# Substitutions in a minibinder against a tetratricopeptide repeat protein

The binder covered a mostly helical surface of a tetratricopeptide repeat protein from Ignavibacteria, where aromatic, leucine and cysteine side chains lay among charged ones. The sequence used may be one domain of that protein.

Target sequence: MELNPTPEFTELFCKAKEHHLNGKLDRAITEYTALLNRNASAELYCLLGWAYCLNGNFKDAINQCRFAIELDPDWGNAYNDLACYLIYEKRFDAAIPWLEKAIQLESYDDKHLSYYNLGRVYEKIGMWLHARNCYEYSVSLSCDYKKAQKALNRIYAYLN

Starting binder: DDDDDDDKDDDDDDDDDDDDLEKAKKLYKKLMALIDAFKKKFYKKIEERKKDSDDDDDDDDTDKLIDDEKEGVEVLVDMMKAYALMLARSAAQ

Predicted starting complex, target first:
Amino acid sequence: MELNPTPEFTELFCKAKEHHLNGKLDRAITEYTALLNRNASAELYCLLGWAYCLNGNFKDAINQCRFAIELDPDWGNAYNDLACYLIYEKRFDAAIPWLEKAIQLESYDDKHLSYYNLGRVYEKIGMWLHARNCYEYSVSLSCDYKKAQKALNRIYAYLN
Amino acid sequence: DDDDDDDKDDDDDDDDDDDDLEKAKKLYKKLMALIDAFKKKFYKKIEERKKDSDDDDDDDDTDKLIDDEKEGVEVLVDMMKAYALMLARSAAQ
């Protein structure tokens, strides 16, 4: 059922989410995979990627983000997630283009996260002014995002 | 009536919205607990790896590597918190 999920699909999705919430990650992964074979969505690919991540499988988490992007190139969460997995693997340069894409998407509501992550990447590779600018954008987009404000304060103190 | 509790702030739509909001908050709290358990598990693994190097000298390079690994976990935690909010918002609808 492509356009309208069946009651069976809905039941399996609820079951998969329950297993995910309870840390039964192998079950959640199996169930999300079955759901994707019936009716793929970028959100579901990203949920599967999260379950792989919690299970310590970052290669497959990255692959799900790539599938999400192929299916819906405007799903900004997938770009940010992919970058987060790359940053965890210390592949900082590789994360930059994904974060830059996320911040360019008008439909992506959580750009403050991607700016913060981009700032962390620039800080790690020694580009302090780029890092400061990214943290400033992150704070300007979400004044309640304390991690970005703390990072900005640290950068200001360091540069003085 | 003072005991007409449904009359004060209750419309069927308002009651449904409040129930959905409470379900969303409960789901969000459960997701945050899962994320916290993930964070503690990975931090514990990092600390245990340091203990398995029982004869290390506590040099600055080792401490910096541990801090870098924990920072990597925080990147994942931040990503997961955004997903928890998105899932909670979806449950409210």
């Amino acid at each position: 059922m492509e356009l309208n999920p069946t009651p069976e699909f809905t039941e399996l999705f609820c079951k998969a989410k329950e297993h995910h919430l309870n840390g039964k990650l192998d079950r959640a992964i199996t169930e999300y995979t079955a759901l994707l074979n019936r009716n793929a969505s970028a959100e579901l690919y990203c949920l599967l990627g999260w379950a792989y991540c919690l299970n310590g499988n970052f290669k497959d988490a990255i692959n799900q983000c790539r599938f999400a992007i192929e299916l819906d190139p405007d799903w900004g969460n997938a770009y940010n997630d992919l970058a987060c997995y790359l940053i965890y693997e210390k592949r900082f340069d590789a994360a930059i283009p994904w974060l830059e894409k996320a911040i360019q998407l008008e439909s992506y509501d959580d750009k403050h996260l991607s700016y913060y992550n981009l700032g962390r990447v620039y800080e790690k590779i020694g580009m302090w002014l780029h890092a400061r600018n990214c943290y400033e954008y992150s704070v300007s987009l979400s004044c309640d995002y304390k991690k970005a404000q703390k990072a900005l304060n640290r950068i200001y103190a360091y540069l003085n | 009536d003072d005991d007409d509790d449904d009359d004060k702030d209750d419309d069927d739509d308002d009651d449904d919205d409040d129930d959905d909001l409470e379900k969303a908050k409960k789901l969000y709290k459960k997701l945050m607990a899962l994320i916290d358990a993930f964070k503690k598990k990975f931090y514990k693994k990092i600390e245990e790896r340091k203990k398995d190097s029982d004869d290390d000298d506590d040099d600055d390079d080792t401490d910096k590597l541990i801090d870098d690994e924990k920072e990597g976990v925080e990147v994942l935690v931040d990503m997961m918190k955004a997903y928890a909010l998105m899932l909670a918002r979806s449950a409210a609808q």

The 93-residue binder met this surface with two helices. Each variant was built on the running best and compared with it. All structures and outcomes came from computational prediction, and no assay tested whether any design binds.

## Glutamate 74 to glutamine

Glu74, on the binder's second helix, formed a salt bridge with the target's Lys147. The glutamine variant ranked better and became the running best. Gln74 only grazed target Arg120 and Lys147, and binder Glu71 lost a backbone hydrogen bond to Arg120. These losses did not explain the gain.

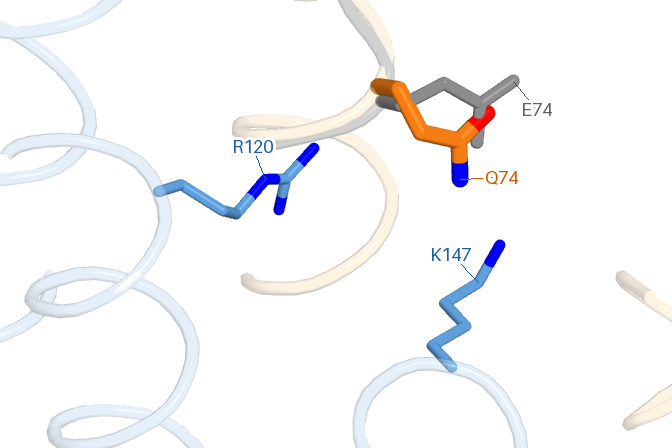
Glutamate 74 to glutamine near target Arg120 and Lys147, with the old side chain gray, the new one orange and target residues blue. Only one of the repeated predictions is pictured each time, with dashes for its possible hydrogen bonds; some don't hold up in repeat predictions, and the text doesn't count them.

## Tyrosine 83 to glutamate

Further along that helix, Tyr83 packed against target Cys46, Trp50 and Asp81, and hydrogen-bonded to the aspartate. Glutamate left the ranking about the same and was not kept. It still touched Trp50 but brought a like charge near Asp81. A new contact between binder Met86 and target Asn77 may have offset that cost.

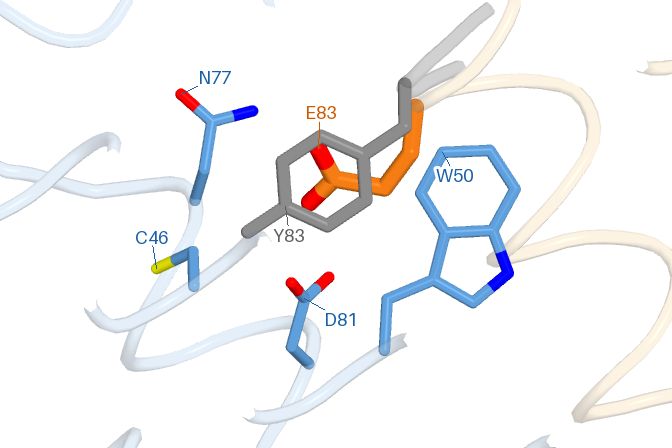
Tyrosine 83 to glutamate, with target Cys46, Trp50, Asn77 and Asp81.

## Leucine 34 to tyrosine, phenylalanine 38 to lysine, leucine 87 to histidine

On the binder's first helix, Leu34 lay against target His20 and Leu54, and Phe38 against Leu54. Leu87, on the second, touched target Leu47. This variant ranked far worse and was dropped. The prediction could not place it reliably on the target. Adding polarity at three hydrophobic contacts was a plausible cause, though no single substitution could be blamed.

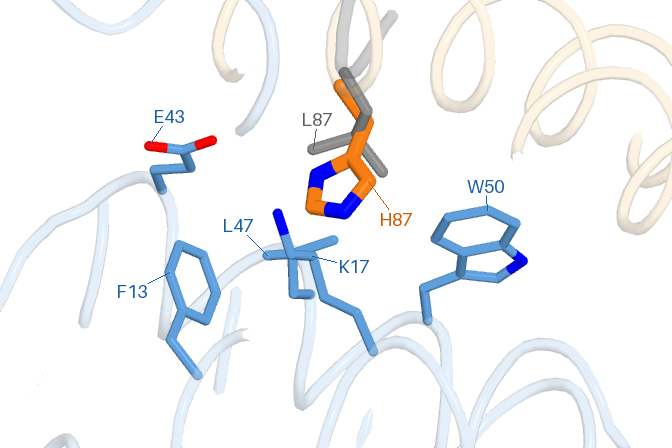
Leucine 87 to histidine, with target Lys17, Leu47 and Trp50.

## Aspartate 78 to serine

Binder Asp78 paired with target Arg120 and rested against Lys147. With serine, the design ranked worse, so aspartate stayed. Ser78 hydrogen-bonded to Lys147, but the salt bridge disappeared, as did binder Val75's packing on Arg120. A neutral hydroxyl probably suited this positive patch less well than a carboxylate.

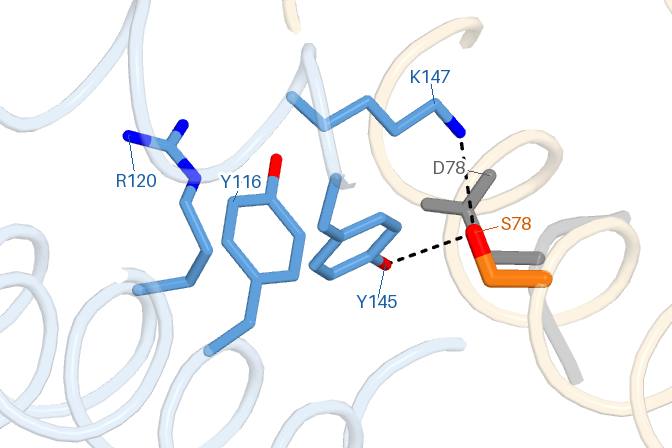
Aspartate 78 to serine, with target Tyr116, Arg120, Tyr145 and Lys147.

## Lysine 8 to glutamate, tyrosine 83 to lysine, methionine 86 to lysine

Lys8 sat in a binder loop with no consistent target contact. Tyr83 lay against target Cys46, Trp50 and Asp81, while Met86 brushed Trp75 and Asn77. Together the substitutions ranked better, and all three were carried forward.

Lys83 kept the packing on Trp50 and formed a salt bridge with Asp81, and Lys86 formed another with target Asp110. Glu8 made no lasting contact, while binder Lys30 gained a hydrogen bond to target Asn22. Charge pairing with the two aspartates was a likely benefit, but the contributions could not be separated.

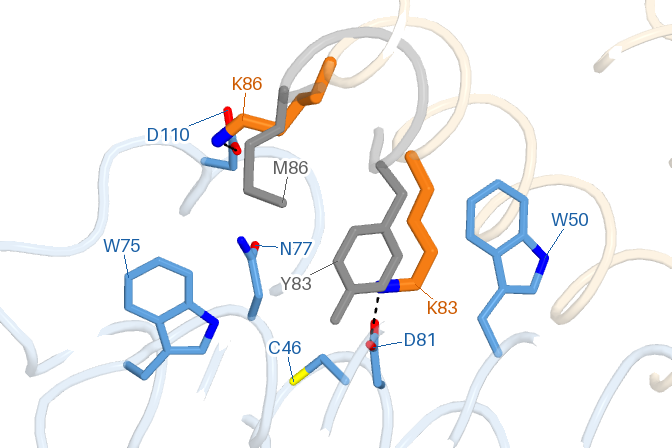
Tyrosine 83 to lysine and methionine 86 to lysine, with target Trp50, Asp81 and Asp110.

## Phenylalanine 38 to tyrosine, glutamate 69 to leucine, alanine 84 to arginine

Binder Phe38 covered target Cys53 and Leu54, Glu69 formed a salt bridge with Lys90, and Ala84 just reached Trp50. The combination ranked far worse and was discarded. No dependable pose emerged. An added hydroxyl on a hydrophobic patch, a lost charge pair or a bulky arginine beside Trp50 could each have contributed.

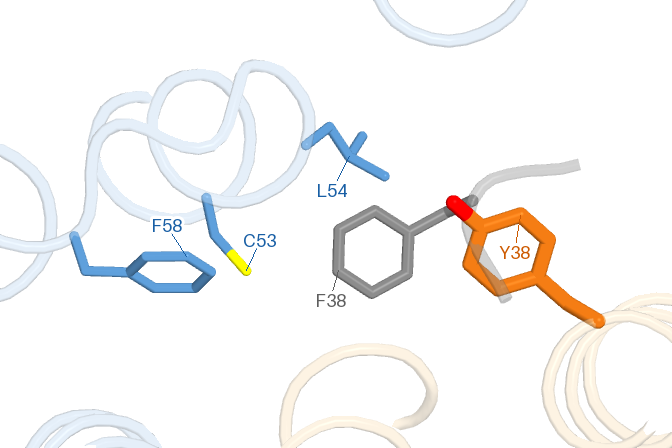
Phenylalanine 38 to tyrosine, laid onto the earlier design's pose, with target Cys53, Leu54 and Phe58.

## Leucine 87 to phenylalanine

In the running best, binder Leu87 packed only against target Trp50. Phenylalanine ranked better, making this variant the new running best. Its ring reached target Lys17, His20, Leu21, Leu47 and Trp50, and binder Ser90 gained a hydrogen bond to Lys17. The larger nonpolar side chain apparently filled a hollow that leucine had left partly empty.

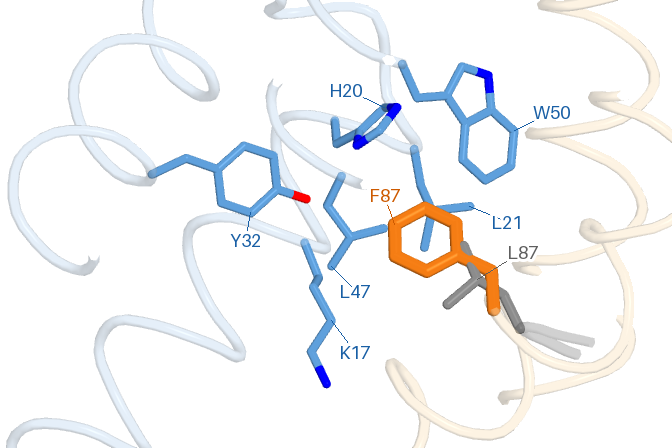
Leucine 87 to phenylalanine, with target Lys17, His20, Leu21, Leu47 and Trp50.

## Aspartate 68 to glutamate, valine 75 to alanine, lysine 86 to arginine

Binder Asp68 paired with target Lys124, and Val75 packed against Cys84, Ile87 and Arg120. Lys86 no longer held a steady contact. The variant ranked worse and was set aside.

Glu68 preserved the salt bridge and Arg86 skimmed target Asn77, but Ala75 made only glancing contacts. Binder Asp78 also lost its bridge to Arg120. Reduced packing at position 75 was a plausible cause, though it was never tested alone.

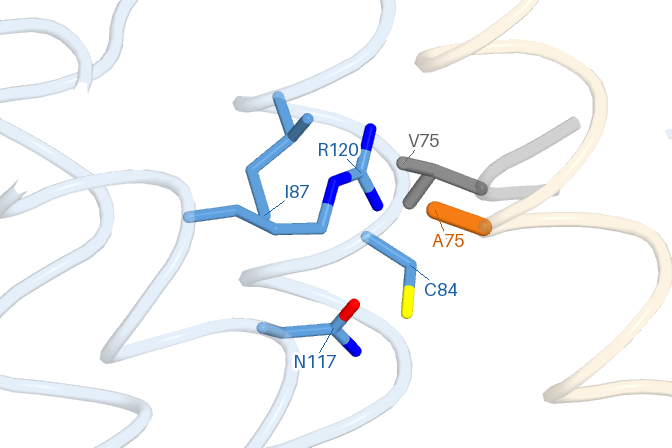
Valine 75 to alanine, with target Cys84, Ile87, Asn117 and Arg120.

## Glycine 72 to leucine

Gly72, on the binder's second helix, made slight contact with target Tyr88. The ranking hardly moved with leucine, and glycine was retained. Leu72 packed against target Ile87, Tyr88, Lys90 and Phe92, so there was room for it, but the extra contact brought no evident benefit.

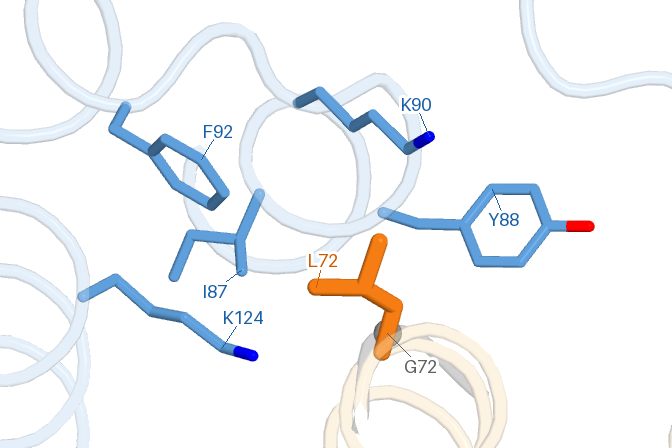
Glycine 72 to leucine, with target Ile87, Tyr88, Lys90 and Phe92.

## Lysine 23 to arginine, lysine 83 to glutamine, phenylalanine 87 to methionine

Binder Lys23 and Lys83 formed salt bridges with target Glu18 and Asp81, respectively, and Phe87 occupied the hollow beside Trp50. This set ranked worse and was not adopted.

Arg23 made no stable contact, and Gln83 offered Asp81 only a hydrogen bond. Met87 missed target His20 and Leu21, and the hydrogen bond from binder Ser90 disappeared. Lost charge pairs and a less completely filled hollow may both have mattered.

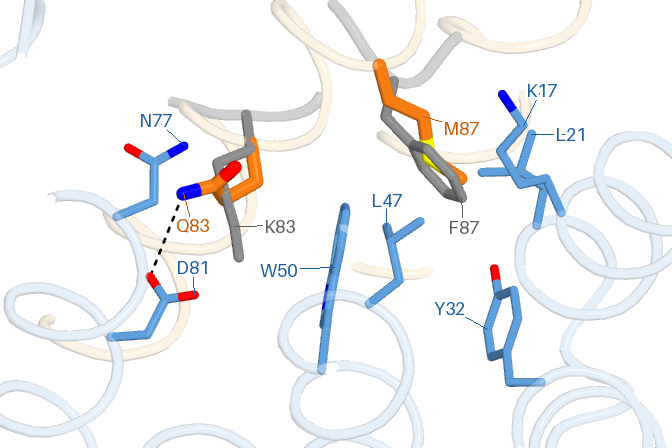
Phenylalanine 87 to methionine and lysine 83 to glutamine, with target Lys17, Leu47, Trp50 and Asp81.

## Leucine 27 to tyrosine, leucine 76 to histidine, phenylalanine 87 to tyrosine

Binder Leu27 touched target Leu21, and Phe87 lay between that residue and Trp50. Leu76 sat in a pocket of target Cys53, Phe58, Cys84, Tyr85 and Tyr88. The result ranked far worse, leaving the running best unchanged.

The pose shifted. Tyr27 still touched Leu21, His76 lost Cys84, and Tyr87 hydrogen-bonded to target His20 and Tyr32. Polar groups in two largely nonpolar sites may have cost more than those bonds returned.

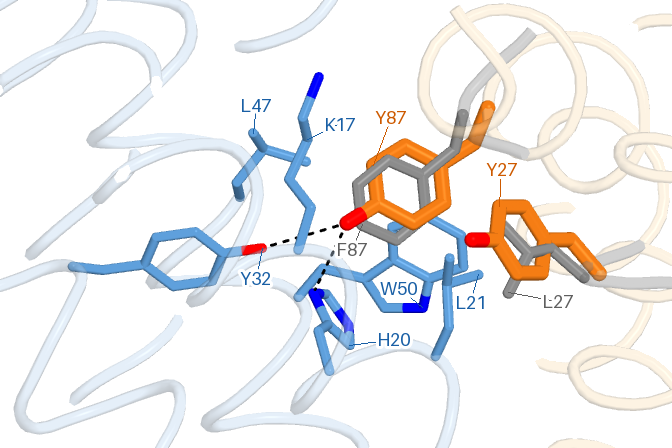
Phenylalanine 87 to tyrosine and leucine 27 to tyrosine, with target His20, Leu21, Tyr32 and Trp50.

## Alanine 91 to methionine

Near the binder's C-terminus, Ala91 lightly touched target Lys17 and Leu21. Methionine ranked about level and was not taken forward. It packed against both residues and Glu18, but binder Phe87 lost contact with Leu21, suggesting that one contact had been traded for another.

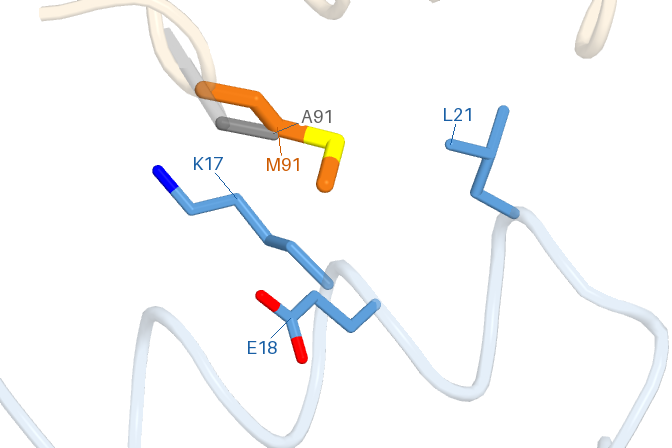
Alanine 91 to methionine, with target Lys17, Glu18 and Leu21.

## Leucine 76 to glutamate

Binder Leu76 filled the target's pocket of cysteines and aromatic rings. This single substitution ranked far worse and was rejected. Glu76 retained most of those neighbors but lost Phe58, and binder Met79 came away from target Asp81 and Tyr85. Burying a carboxylate without a positive partner was the likely penalty.

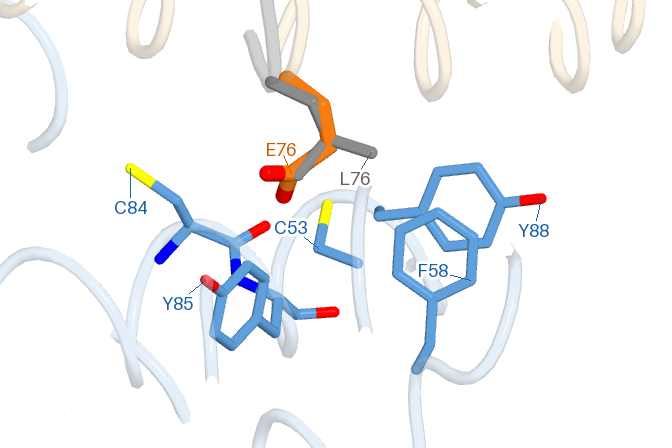
Leucine 76 to glutamate, with target Cys53, Phe58, Cys84, Tyr85 and Tyr88.

## Phenylalanine 42 to arginine

Phe42, on the binder's first helix, rested against target Phe58. Arginine made little difference to the ranking, so phenylalanine remained. Arg42 also packed on Phe58 and added a hydrogen bond to target Tyr88. The position was probably exposed enough to tolerate a charge on a long side chain.

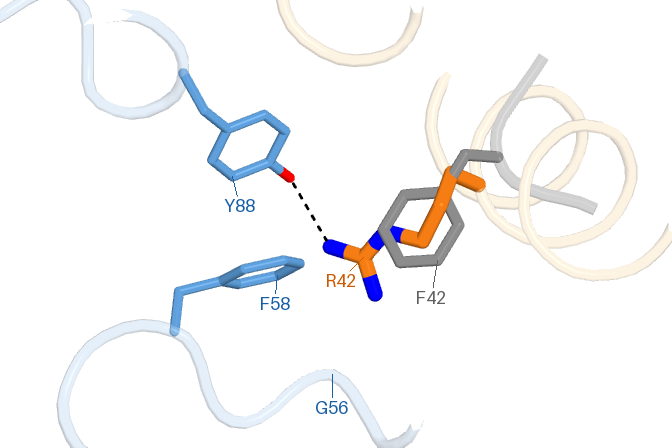
Phenylalanine 42 to arginine, with target Gly56, Phe58 and Tyr88.

## Leucine 31 to glycine, leucine 76 to alanine, alanine 91 to valine

Binder Leu31 packed against target Leu21 and Trp50, Leu76 occupied its pocket, and Ala91 brushed Lys17 and Leu21. The variant ranked worse and was not kept.

Gly31 scarcely reached Leu21, Ala76 made no steady contact, and Val91 packed on target Lys17 and Glu18. Removing two leucines probably drove the decline. It was smaller than with glutamate at 76, hinting that an empty pocket cost less than a buried charge.

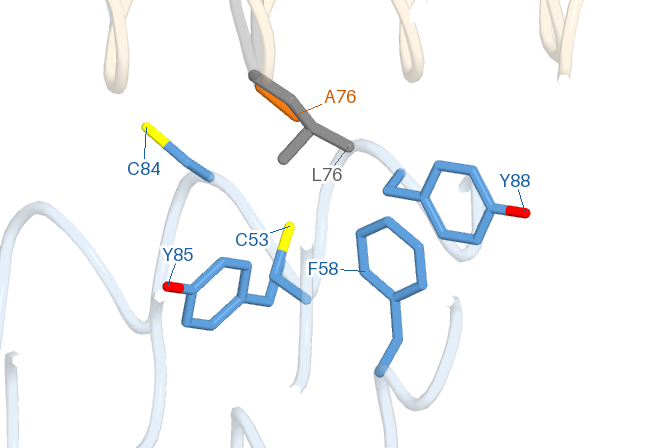
Leucine 76 to alanine, with target Cys53, Phe58, Cys84, Tyr85 and Tyr88.

## Glutamine 74 to methionine

Binder Gln74 lay just within reach of target Arg120 and Lys147. Methionine ranked much the same, and glutamine stayed. Met74 only grazed Arg120. Both neutral residues served similarly, and the contacts still did not explain why glutamate had fared worse.

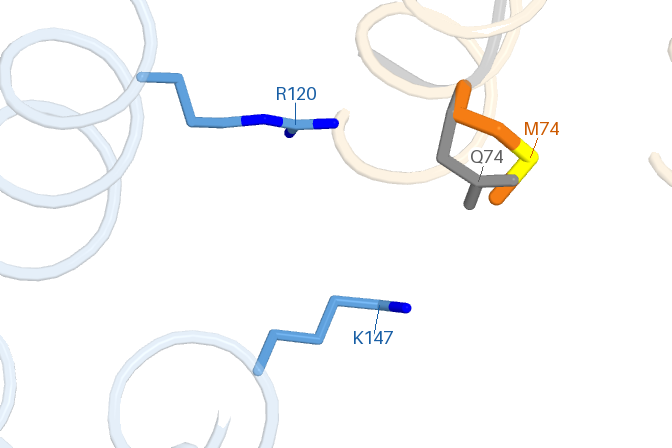
Glutamine 74 to methionine, with target Arg120 and Lys147.

## The resulting design

The best design overall carried five substitutions: lysine 8 to glutamate, glutamate 74 to glutamine, tyrosine 83 to lysine, methionine 86 to lysine and leucine 87 to phenylalanine. It ranked far better than the start, and its interface was predicted with confidence.

Final binder: DDDDDDDEDDDDDDDDDDDDLEKAKKLYKKLMALIDAFKKKFYKKIEERKKDSDDDDDDDDTDKLIDDEKEGVQVLVDMMKAKALKFARSAAQ

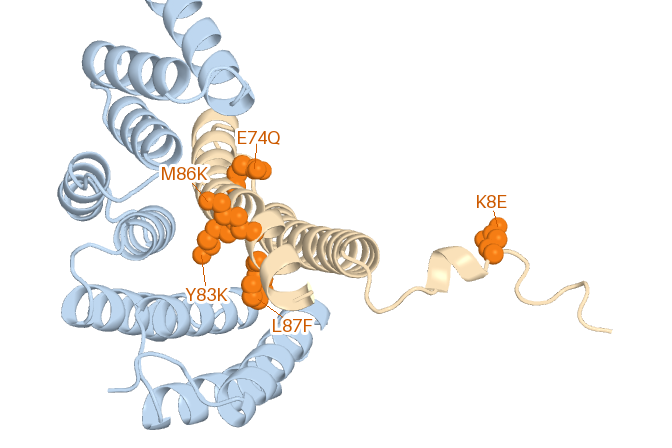
The whole final complex, with the target pale blue, the binder pale orange and side chains that differ from the start as orange spheres.

## What the target wanted from a binder

The predictions favored nonpolar side chains at two sites, each supported by a single substitution: binder Leu76 in the pocket around target Phe58 and Tyr85, and Phe87 in the hollow by Leu21 and Trp50. Binder Leu31, Phe38, Val75, Met79 and Met80 supplied further packing, although none was tested alone.

Around this core, the predictions favored binder Asp78 facing target Arg120 and Lys147, and a neutral residue at 74. Lysine at 83 complemented target Asp81, but it helped only as part of a group, and glutamate there was tolerated. Binder Lys23 and Asp68 made further salt bridges, to target Glu18 and Lys124.

The clearest thing to avoid was a buried charge at binder position 76. Combinations that shrank core side chains or made them more polar also ranked worse. Added bulk at 72 or 91, or arginine at 42, made new contacts without any predicted gain.